# Reshaping a minibinder for a Chloroflexota protein

The target is bacteriocin-protection protein from Chloroflexota bacterium.

Target sequence: MSASVRMRPSCRPMNAKMTPTSSTRDLDHGPCRSVVGRASVAPPAVVAASRSAMEVGETLDVRTRAAWRAWLRRNHSRKKQIWLVYHAKASGKSSLAYNDAVDEAMCFGWIDSTVKKLGTHSRAQRFTPRRKGSPVSEMNRARARRLVREGRMTAIGRDALGSALRREPLVVAPDVRRALRAKPGAWARFEKLPVAYNRIRLGFIEGARGRPEIFATRLRYFVRMTAQGKRYGMVRS

Starting binder: MSNLEELKKAFEELIEEYINEEGGYYPVSPDDLQEDFAMYLDQFLESKNIPENSEEAKELVKFSRDLFEEYLFLIIIDEDDDE

Co-folded model of the target and the binder:
Amino acid sequence: MSASVRMRPSCRPMNAKMTPTSSTRDLDHGPCRSVVGRASVAPPAVVAASRSAMEVGETLDVRTRAAWRAWLRRNHSRKKQIWLVYHAKASGKSSLAYNDAVDEAMCFGWIDSTVKKLGTHSRAQRFTPRRKGSPVSEMNRARARRLVREGRMTAIGRDALGSALRREPLVVAPDVRRALRAKPGAWARFEKLPVAYNRIRLGFIEGARGRPEIFATRLRYFVRMTAQGKRYGMVRS
Amino acid sequence: MSNLEELKKAFEELIEEYINEEGGYYPVSPDDLQEDFAMYLDQFLESKNIPENSEEAKELVKFSRDLFEEYLFLIIIDEDDDE
């Protein structure tokens, strides 16, 4: 009951290196810069027991995007879940890339979730059908639109997304608008950038509103890059 | 250690400082974590004056993707599941 933790410290030695400090954004000095020191905090021992009672179910060890898509095509309506196996480079085995796995799952209305360790060099990730009405991030809306343009999206995947692909006017929050207007040239260049790009960037920033320091970092970087006419992130074009 | 290997180590240390920061960072999804890796890599390249189309940048992009895959499995994003 009290064991629900959204993120746990790593059980491996390399994840035990947090120490208390102030956080600093030392790579970018702007007039609005907050001096929050780098927080390296050695956490107290967090409960090491599993945060999830879920056990790994049926696994699938496919090594190619095509093999994964073929499994999804045959099984998306008859299976309730699958645990896709990933292999670390140290294993010497080929492995399906995370982004390819998520792309193909979306094409058939499936989503990723929990990751569990299988062995020293392997992990399994649970894939399930998307629940009706679940929210779709701006990144996933962009992913879905890309998959439609590429001809990979199926009718099943499109139906699972529902209205998420409907075009909506771009909304710029007042504080974000103020930040863009305060940096010379930024607002004018923002207006010339593709709406699809701006939507992804704003979604990335808005997703951090519950984390004020992360929100500020994401917004400051966006404003500076936009003022320079530069694009960044996973989707740039 | 080569210049490229020094750059890889420096980037990995940067990621550790930002990603493992208690109270300040908490990814809400693997995609959220991946976008942060991309943003921090772009900042790192700028800070080291590495042009984004250089061979060093291409190698660092590849390294960053490999590092993200490692962090995906080190930072367990658990959800309690009713099923």

Every structure here is predicted, and every verdict on binding is computed from those models rather than measured.

## The first loop and helix 2

What happens when the binder's loop takes Glu22 to Tyr and Tyr25 to Lys? Glu22 grazes the target's Ala39 and Val41, while Tyr25 rests on its Ile214. Predicted affinity is about unchanged, so the starting design remains the incumbent. The binder adopts a different pose, with Tyr22 against the target's Met7 and Lys25 against its Met1, perhaps trading one set of contacts for another.

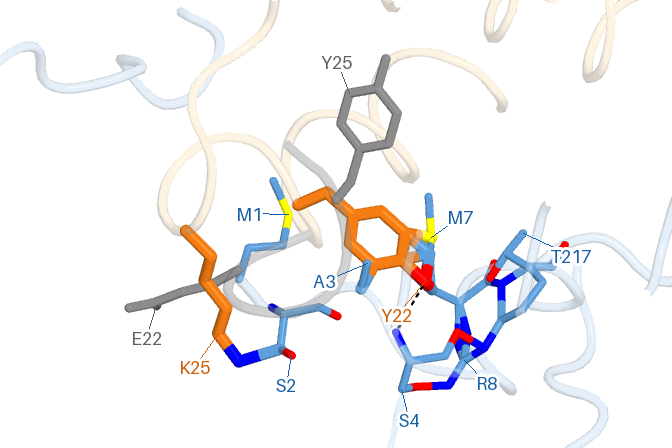
Glu22 to Tyr and Tyr25 to Lys near target Met1 and Met7, with old side chains gray, new ones orange and target residues blue. The close-ups each come from a single predicted structure, whose polar contacts are dashed; the text goes by what most predictions agree on, which may be fewer bonds.

How about Glu35 to Gln and Asp42 to Tyr in helix 2, plus Glu83 to Gln in the tail? These binder acids form salt bridges with the target's Arg201, Arg236 and Arg126, respectively, and Glu35 also hydrogen-bonds to its Met234 backbone. The candidate is predicted to bind about as well and is set aside. Gln35 keeps a hydrogen bond to Arg201, Tyr42 lies against target Tyr232 and Gly233, and Gln83 makes little contact. New aromatic packing may offset the lost charge pairs.

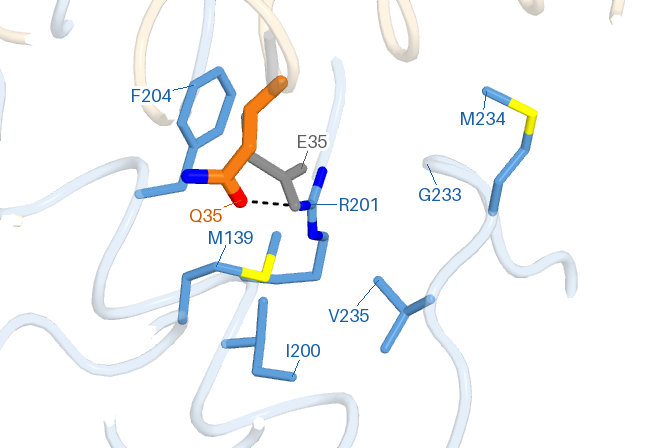
Glu35 to Gln beside target Met139, Arg201, Phe204 and Met234.

What does Glu22 to Tyr do alongside Tyr26 to Asp? The binder's Glu22 makes only glancing contact, but its Tyr26 backbone hydrogen-bonds to target Arg211. This pair brings a predicted loss. Tyr22 reaches the target's Ile214, while Asp26 merely brushes Arg211, so losing that backbone bond may loosen the loop.

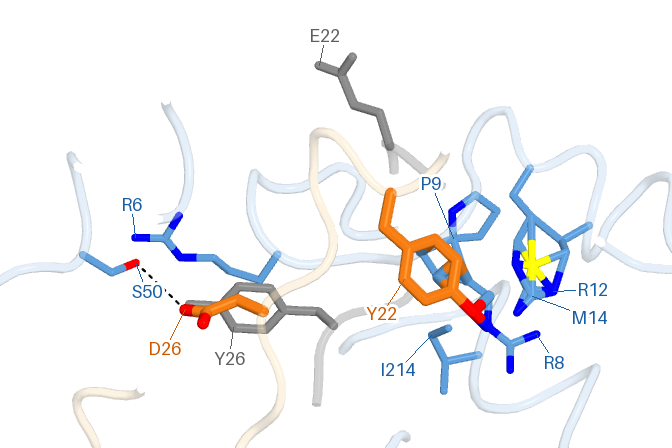
Glu22 to Tyr and Tyr26 to Asp near target Arg6, Arg8 and Ile214.

Can the binder take Glu21 to Pro with Glu35 to Lys? Glu21, in the loop, skims the target's Arg38 and Ala39, while Glu35 pairs with its Arg201. Predicted affinity falls sharply, and the complex cannot be modelled reliably. Lysine would put a positive charge beside Arg201, plausibly a harsher change than neutral glutamine, though proline could also distort the loop.

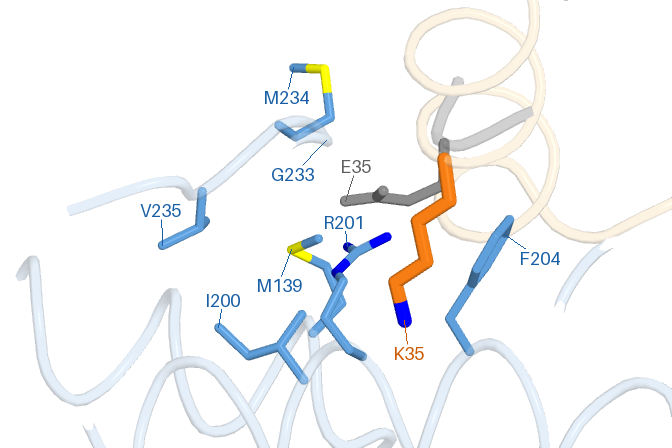
Glu35 to Lys, overlaid on the incumbent's pose, with target Arg201, Phe204 and Met234.

Farther along helix 2, what comes of Phe44 to Ser and Glu46 to Thr? The binder's Phe44 hardly meets target Leu27, and Glu46 makes a salt bridge with target Arg224. A large predicted loss follows, with no trustworthy placement of the binder. Threonine cannot supply the charge pair, and removing phenylalanine may weaken the binder's own core.

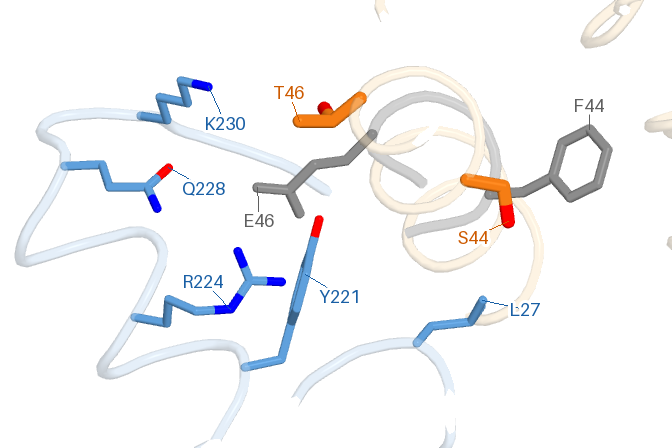
Phe44 to Ser and Glu46 to Thr, overlaid on the incumbent's pose, near target Leu27 and Arg224.

What if Asp42 to Tyr and Glu83 to Gln return with Asp36 to Glu? The binder's Asp36, in helix 2, touches target Phe204 and pairs with Arg218, while Asp42 and Glu83 pair with the target's Arg236 and Arg126. This candidate is predicted to bind better and becomes the incumbent, carrying all three substitutions forward.

Glu36 retains the Arg218 bridge, Tyr42 lies against target Tyr232 and hydrogen-bonds to Arg236, and Gln83 only skims the surface. Tyrosine's mix of ring and hydroxyl seems to suit this site. Still, it gave no net predicted gain alongside Gln35, so keeping Glu35, lengthening residue 36, or both probably matter.

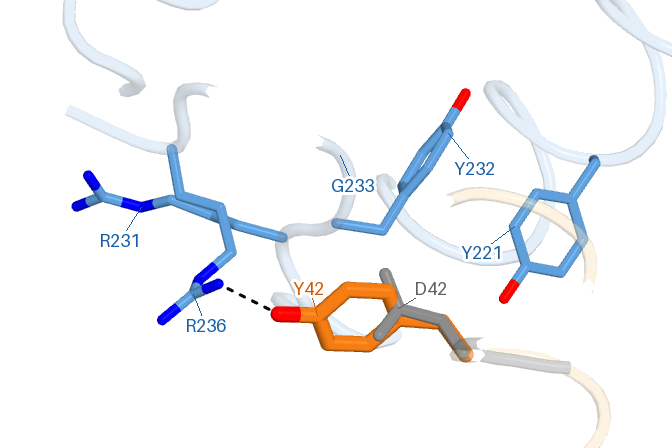
Asp42 to Tyr among target Tyr221, Tyr232, Gly233 and Arg236.

## Helix 3 and its neighbours

Do Tyr71 to His and Leu74 to Val matter, when neither of these binder helix 3 residues has a lasting target contact? The pair is predicted to bind worse. Neither replacement finds a steady partner, but the pose shifts and binder Tyr25 leaves target Ile214. The effect may be indirect, since contacts at the substituted sites do not explain it.

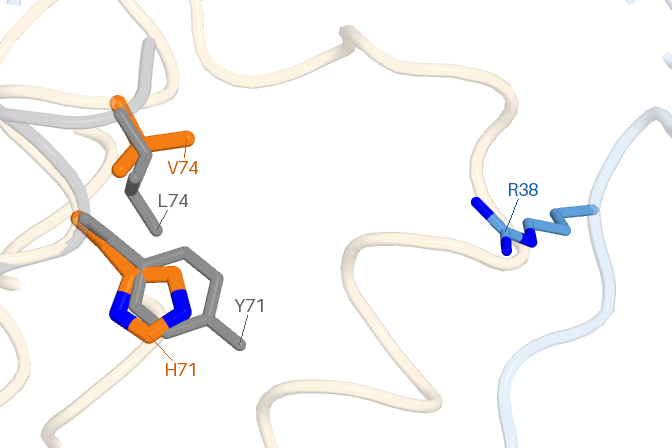
Tyr71 to His and Leu74 to Val, with target Arg38.

Next, what about Tyr18 to Leu in helix 1, with Met39 to Ile and Tyr42 to Leu in helix 2? The binder's Tyr18 grazes target Asn15, Met39 nestles against target Arg218, Tyr221 and Tyr232, and Tyr42 engages Tyr232 and Arg236. The predicted loss is large, and no dependable pose emerges. Branched isoleucine may fit poorly where flexible methionine sat, and leucine cannot replace Tyr42's hydrogen bond.

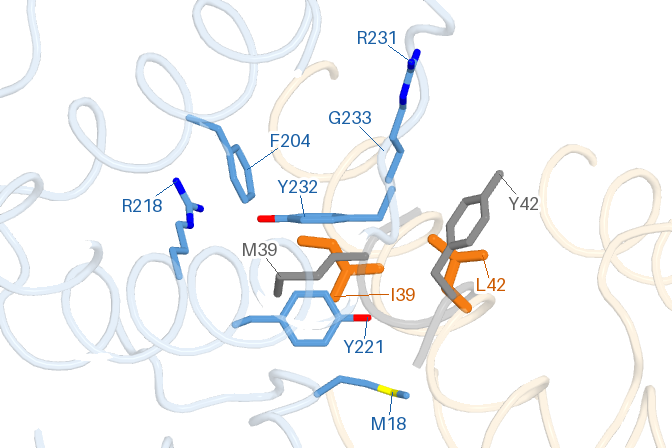
Met39 to Ile and Tyr42 to Leu near target Arg218, Tyr221 and Tyr232.

How do Val28 to Leu, Asp66 to Lys and Ile77 to Val fare? The binder's Val28, in the loop, touches target Arg211, and Asp66 in helix 3 pairs with target Lys89. Ile77 in the tail contacts the target's Val5 and Val115, bonding to the latter backbone to backbone. Predicted affinity drops steeply. Leu28 scarcely reaches Arg211, Lys66 faces the like charge of Lys89, and Val77 has no stable contact. Repulsion and a loosened tail could both contribute.

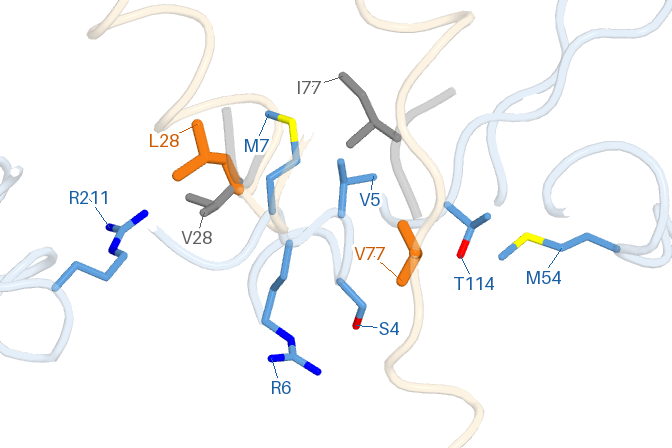
Val28 to Leu and Ile77 to Val near target Val5, Thr114 and Arg211.

## The approach to Arg211 and the face of helix 2

Is there room in the binder's loop for Glu22 to Asp, Gly24 to Leu and Tyr26 to Phe? The first two positions have no steady partner, while Tyr26 touches target Met7 and Val47 and bonds through its backbone to Arg211. The result is a predicted loss. Asp22 and Leu24 only brush the target, and Phe26 moves to its Val46 without the Arg211 bond. Losing glycine's flexibility or tyrosine's hydroxyl may reshape the loop.

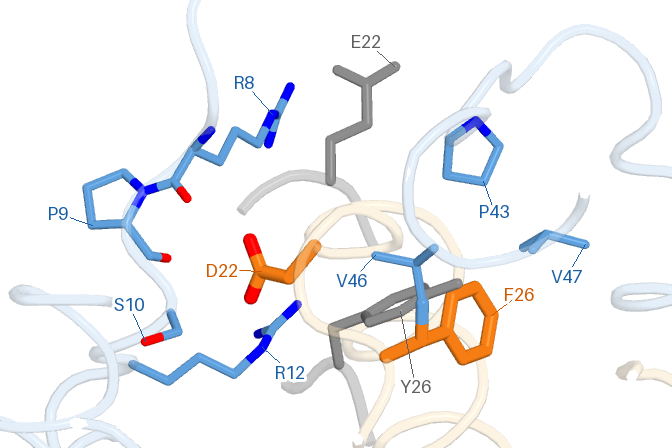
Glu22 to Asp and Tyr26 to Phe near target Arg8, Val46 and Val47.

What follows from Glu17 to Leu, Gly23 to Lys and Glu46 to Ile? The binder's Glu17 in helix 1 and Gly23 in the loop lack regular target contacts, whereas Glu46 pairs with target Arg224. The candidate is predicted to bind far worse, and its placement is uncertain. As with threonine, isoleucine removes the charge at 46 and is less comfortable in a helix, although replacing the glycine may also be costly.

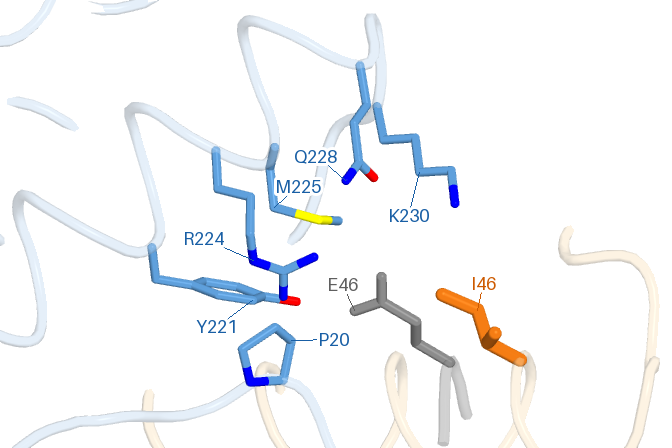
Glu46 to Ile, overlaid on the incumbent's pose, beside target Tyr221, Arg224 and Gln228.

Does Tyr26 to Asp behave differently with Met39 to Phe? The binder's Tyr26 holds target Arg211 through its backbone, and Met39 sits against the target's Arg218, Tyr221 and Tyr232. Predicted affinity falls a long way. Asp26 does form a salt bridge with Arg211, and Phe39 meets target Phe204, Thr217, Arg218 and Tyr221. Yet the backbone bond and the Tyr232 contact disappear as the pose shifts, suggesting that attractive new contacts need not make up for a disturbed fit.

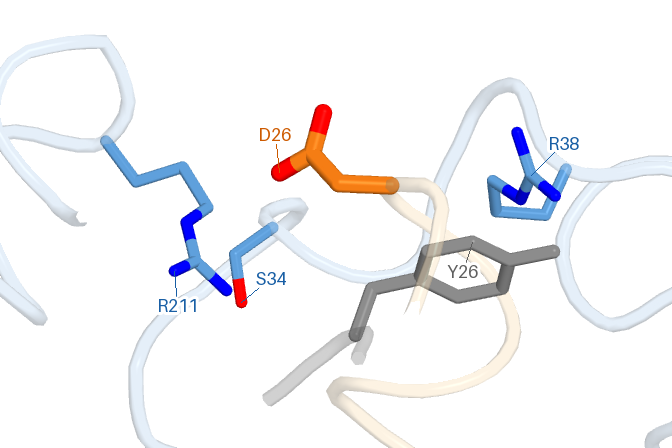
Tyr26 to Asp near target Ser34, Arg38 and Arg211, with the incumbent overlaid on the candidate's pose.

What of Ala38 to Ile with Tyr42 to Arg, a turn apart on helix 2? The binder's Ala38 lies against target Gly233 and Met234, and Tyr42 engages target Tyr232 and Arg236. This gives a heavy predicted loss and no credible model of the complex. Isoleucine may crowd a spot sized for alanine, while arginine would bring positive charge toward Arg236.

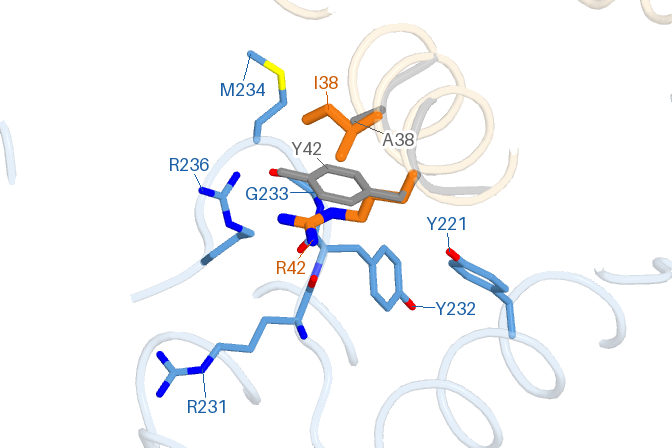
Ala38 to Ile and Tyr42 to Arg, overlaid on the incumbent's pose, beside target Gly233, Met234 and Arg236.

How does the binder respond to Tyr18 to Met and Gln43 to Met? Tyr18 just reaches target Asn15, while Gln43 in helix 2 touches the target's Met18 and Tyr221, with a backbone hydrogen bond to the latter. Predicted affinity rises, and both substitutions join the new incumbent.

The binder's Met18 has no consistent target contact, but Met43 rests on target Pro31 and Tyr221. In the adjusted pose, binder Tyr42 also reaches Tyr221 and Met39 reaches target Phe204. A fuller hydrophobic patch is a plausible explanation, though an indirect contribution from position 18 remains possible.

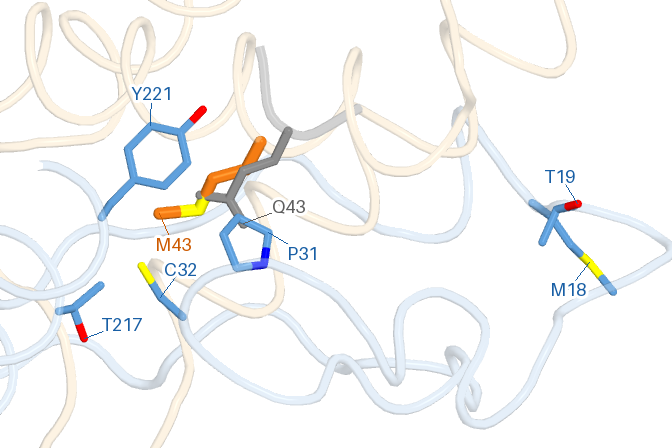
Gln43 to Met near target Met18, Pro31 and Tyr221.

## The start of helix 2 and the end of helix 3

What do Asp32 to Glu, Phe73 to Met and Asp80 to Asn do together? The binder's Asp32 bridges target Arg211 and Arg218, and Asp80 has no steady partner. Phe73 sits among the target's Tyr86, His87, Ala88, His121, Ser122 and Arg123. The candidate is predicted to bind worse. Glu32 keeps both bridges, Met73 keeps these neighbours except His121, and Asn80 stays free. However, binder Tyr25 and Val28 lose their target contacts, hinting that the longer acid displaces the loop.

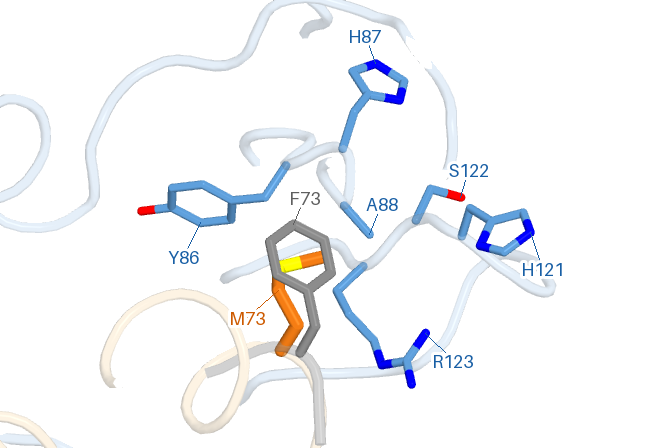
Phe73 to Met among target Tyr86, His87, His121 and Arg123.

And what if Asp32 to Glu and Phe73 to Met come alone, again replacing the binder's arginine-bridging acid and its well-surrounded ring? Predicted affinity again falls, so the loss does not require Asn80. Glu32 still bridges both arginines, but Met73 touches only target Arg123, and binder Tyr25, Tyr26 and Val28 all lose interactions. Either the acid's extra length or the missing ring could be responsible.

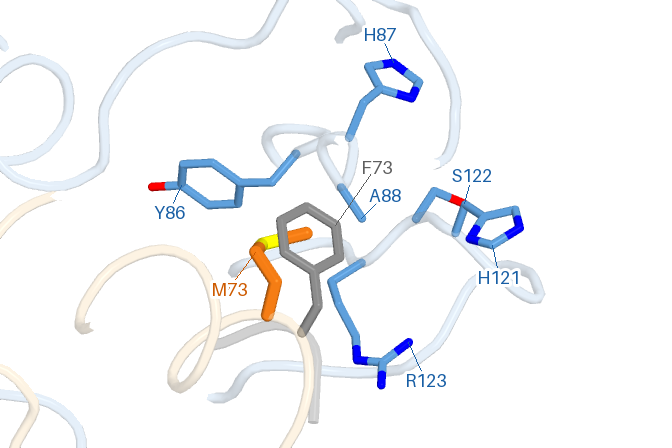
Phe73 to Met beside target Tyr86, Ala88, Ser122 and Arg123.

## What this target asks of a binder

The best design carries Tyr18 to Met, Asp36 to Glu, Asp42 to Tyr, Gln43 to Met and Glu83 to Gln. It is predicted to bind far better than the start, with a confidently modelled interface.

Its sequence is: MSNLEELKKAFEELIEEMINEEGGYYPVSPDDLQEEFAMYLYMFLESKNIPENSEEAKELVKFSRDLFEEYLFLIIIDEDDDQ

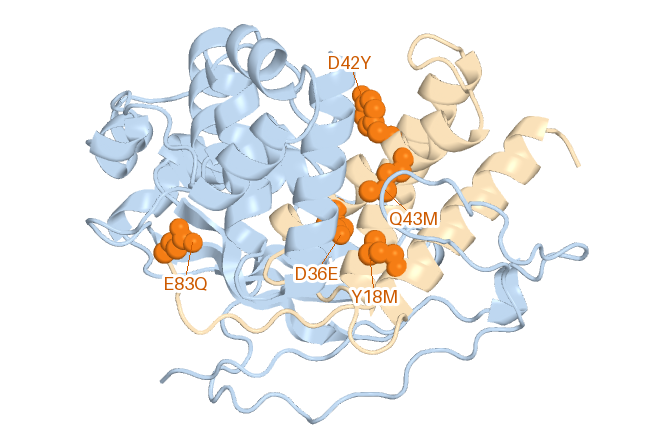
The whole complex, with the target pale blue, the binder pale orange and side chains that differ from the start as orange spheres.

Because substitutions always came in groups, individual preferences remain inferences. The predictions favor an acidic helix 2 facing the target's arginines: binder Asp31 at Arg143, Asp32 at Arg211 and Arg218, Glu35 at Arg201, Glu36 at Arg218 and Glu46 at Arg224. Among those acids, they favor a small Ala38, flexible methionines at 39 and 43, and Tyr42, which together cover the target's surface around Phe204, Tyr221, Tyr232 and Met234.

Outside helix 2, the models favor binder Tyr26 with its backbone bond to target Arg211, Asp66 opposite target Lys89, aromatic Phe73 beside target Tyr86 and Arg123, and Ile77 along target Val115. They argue against positive charges at binder positions 35, 42 and 66, branched replacements at 38, 39 and 46, and the assumption that residues without target contacts are free to change.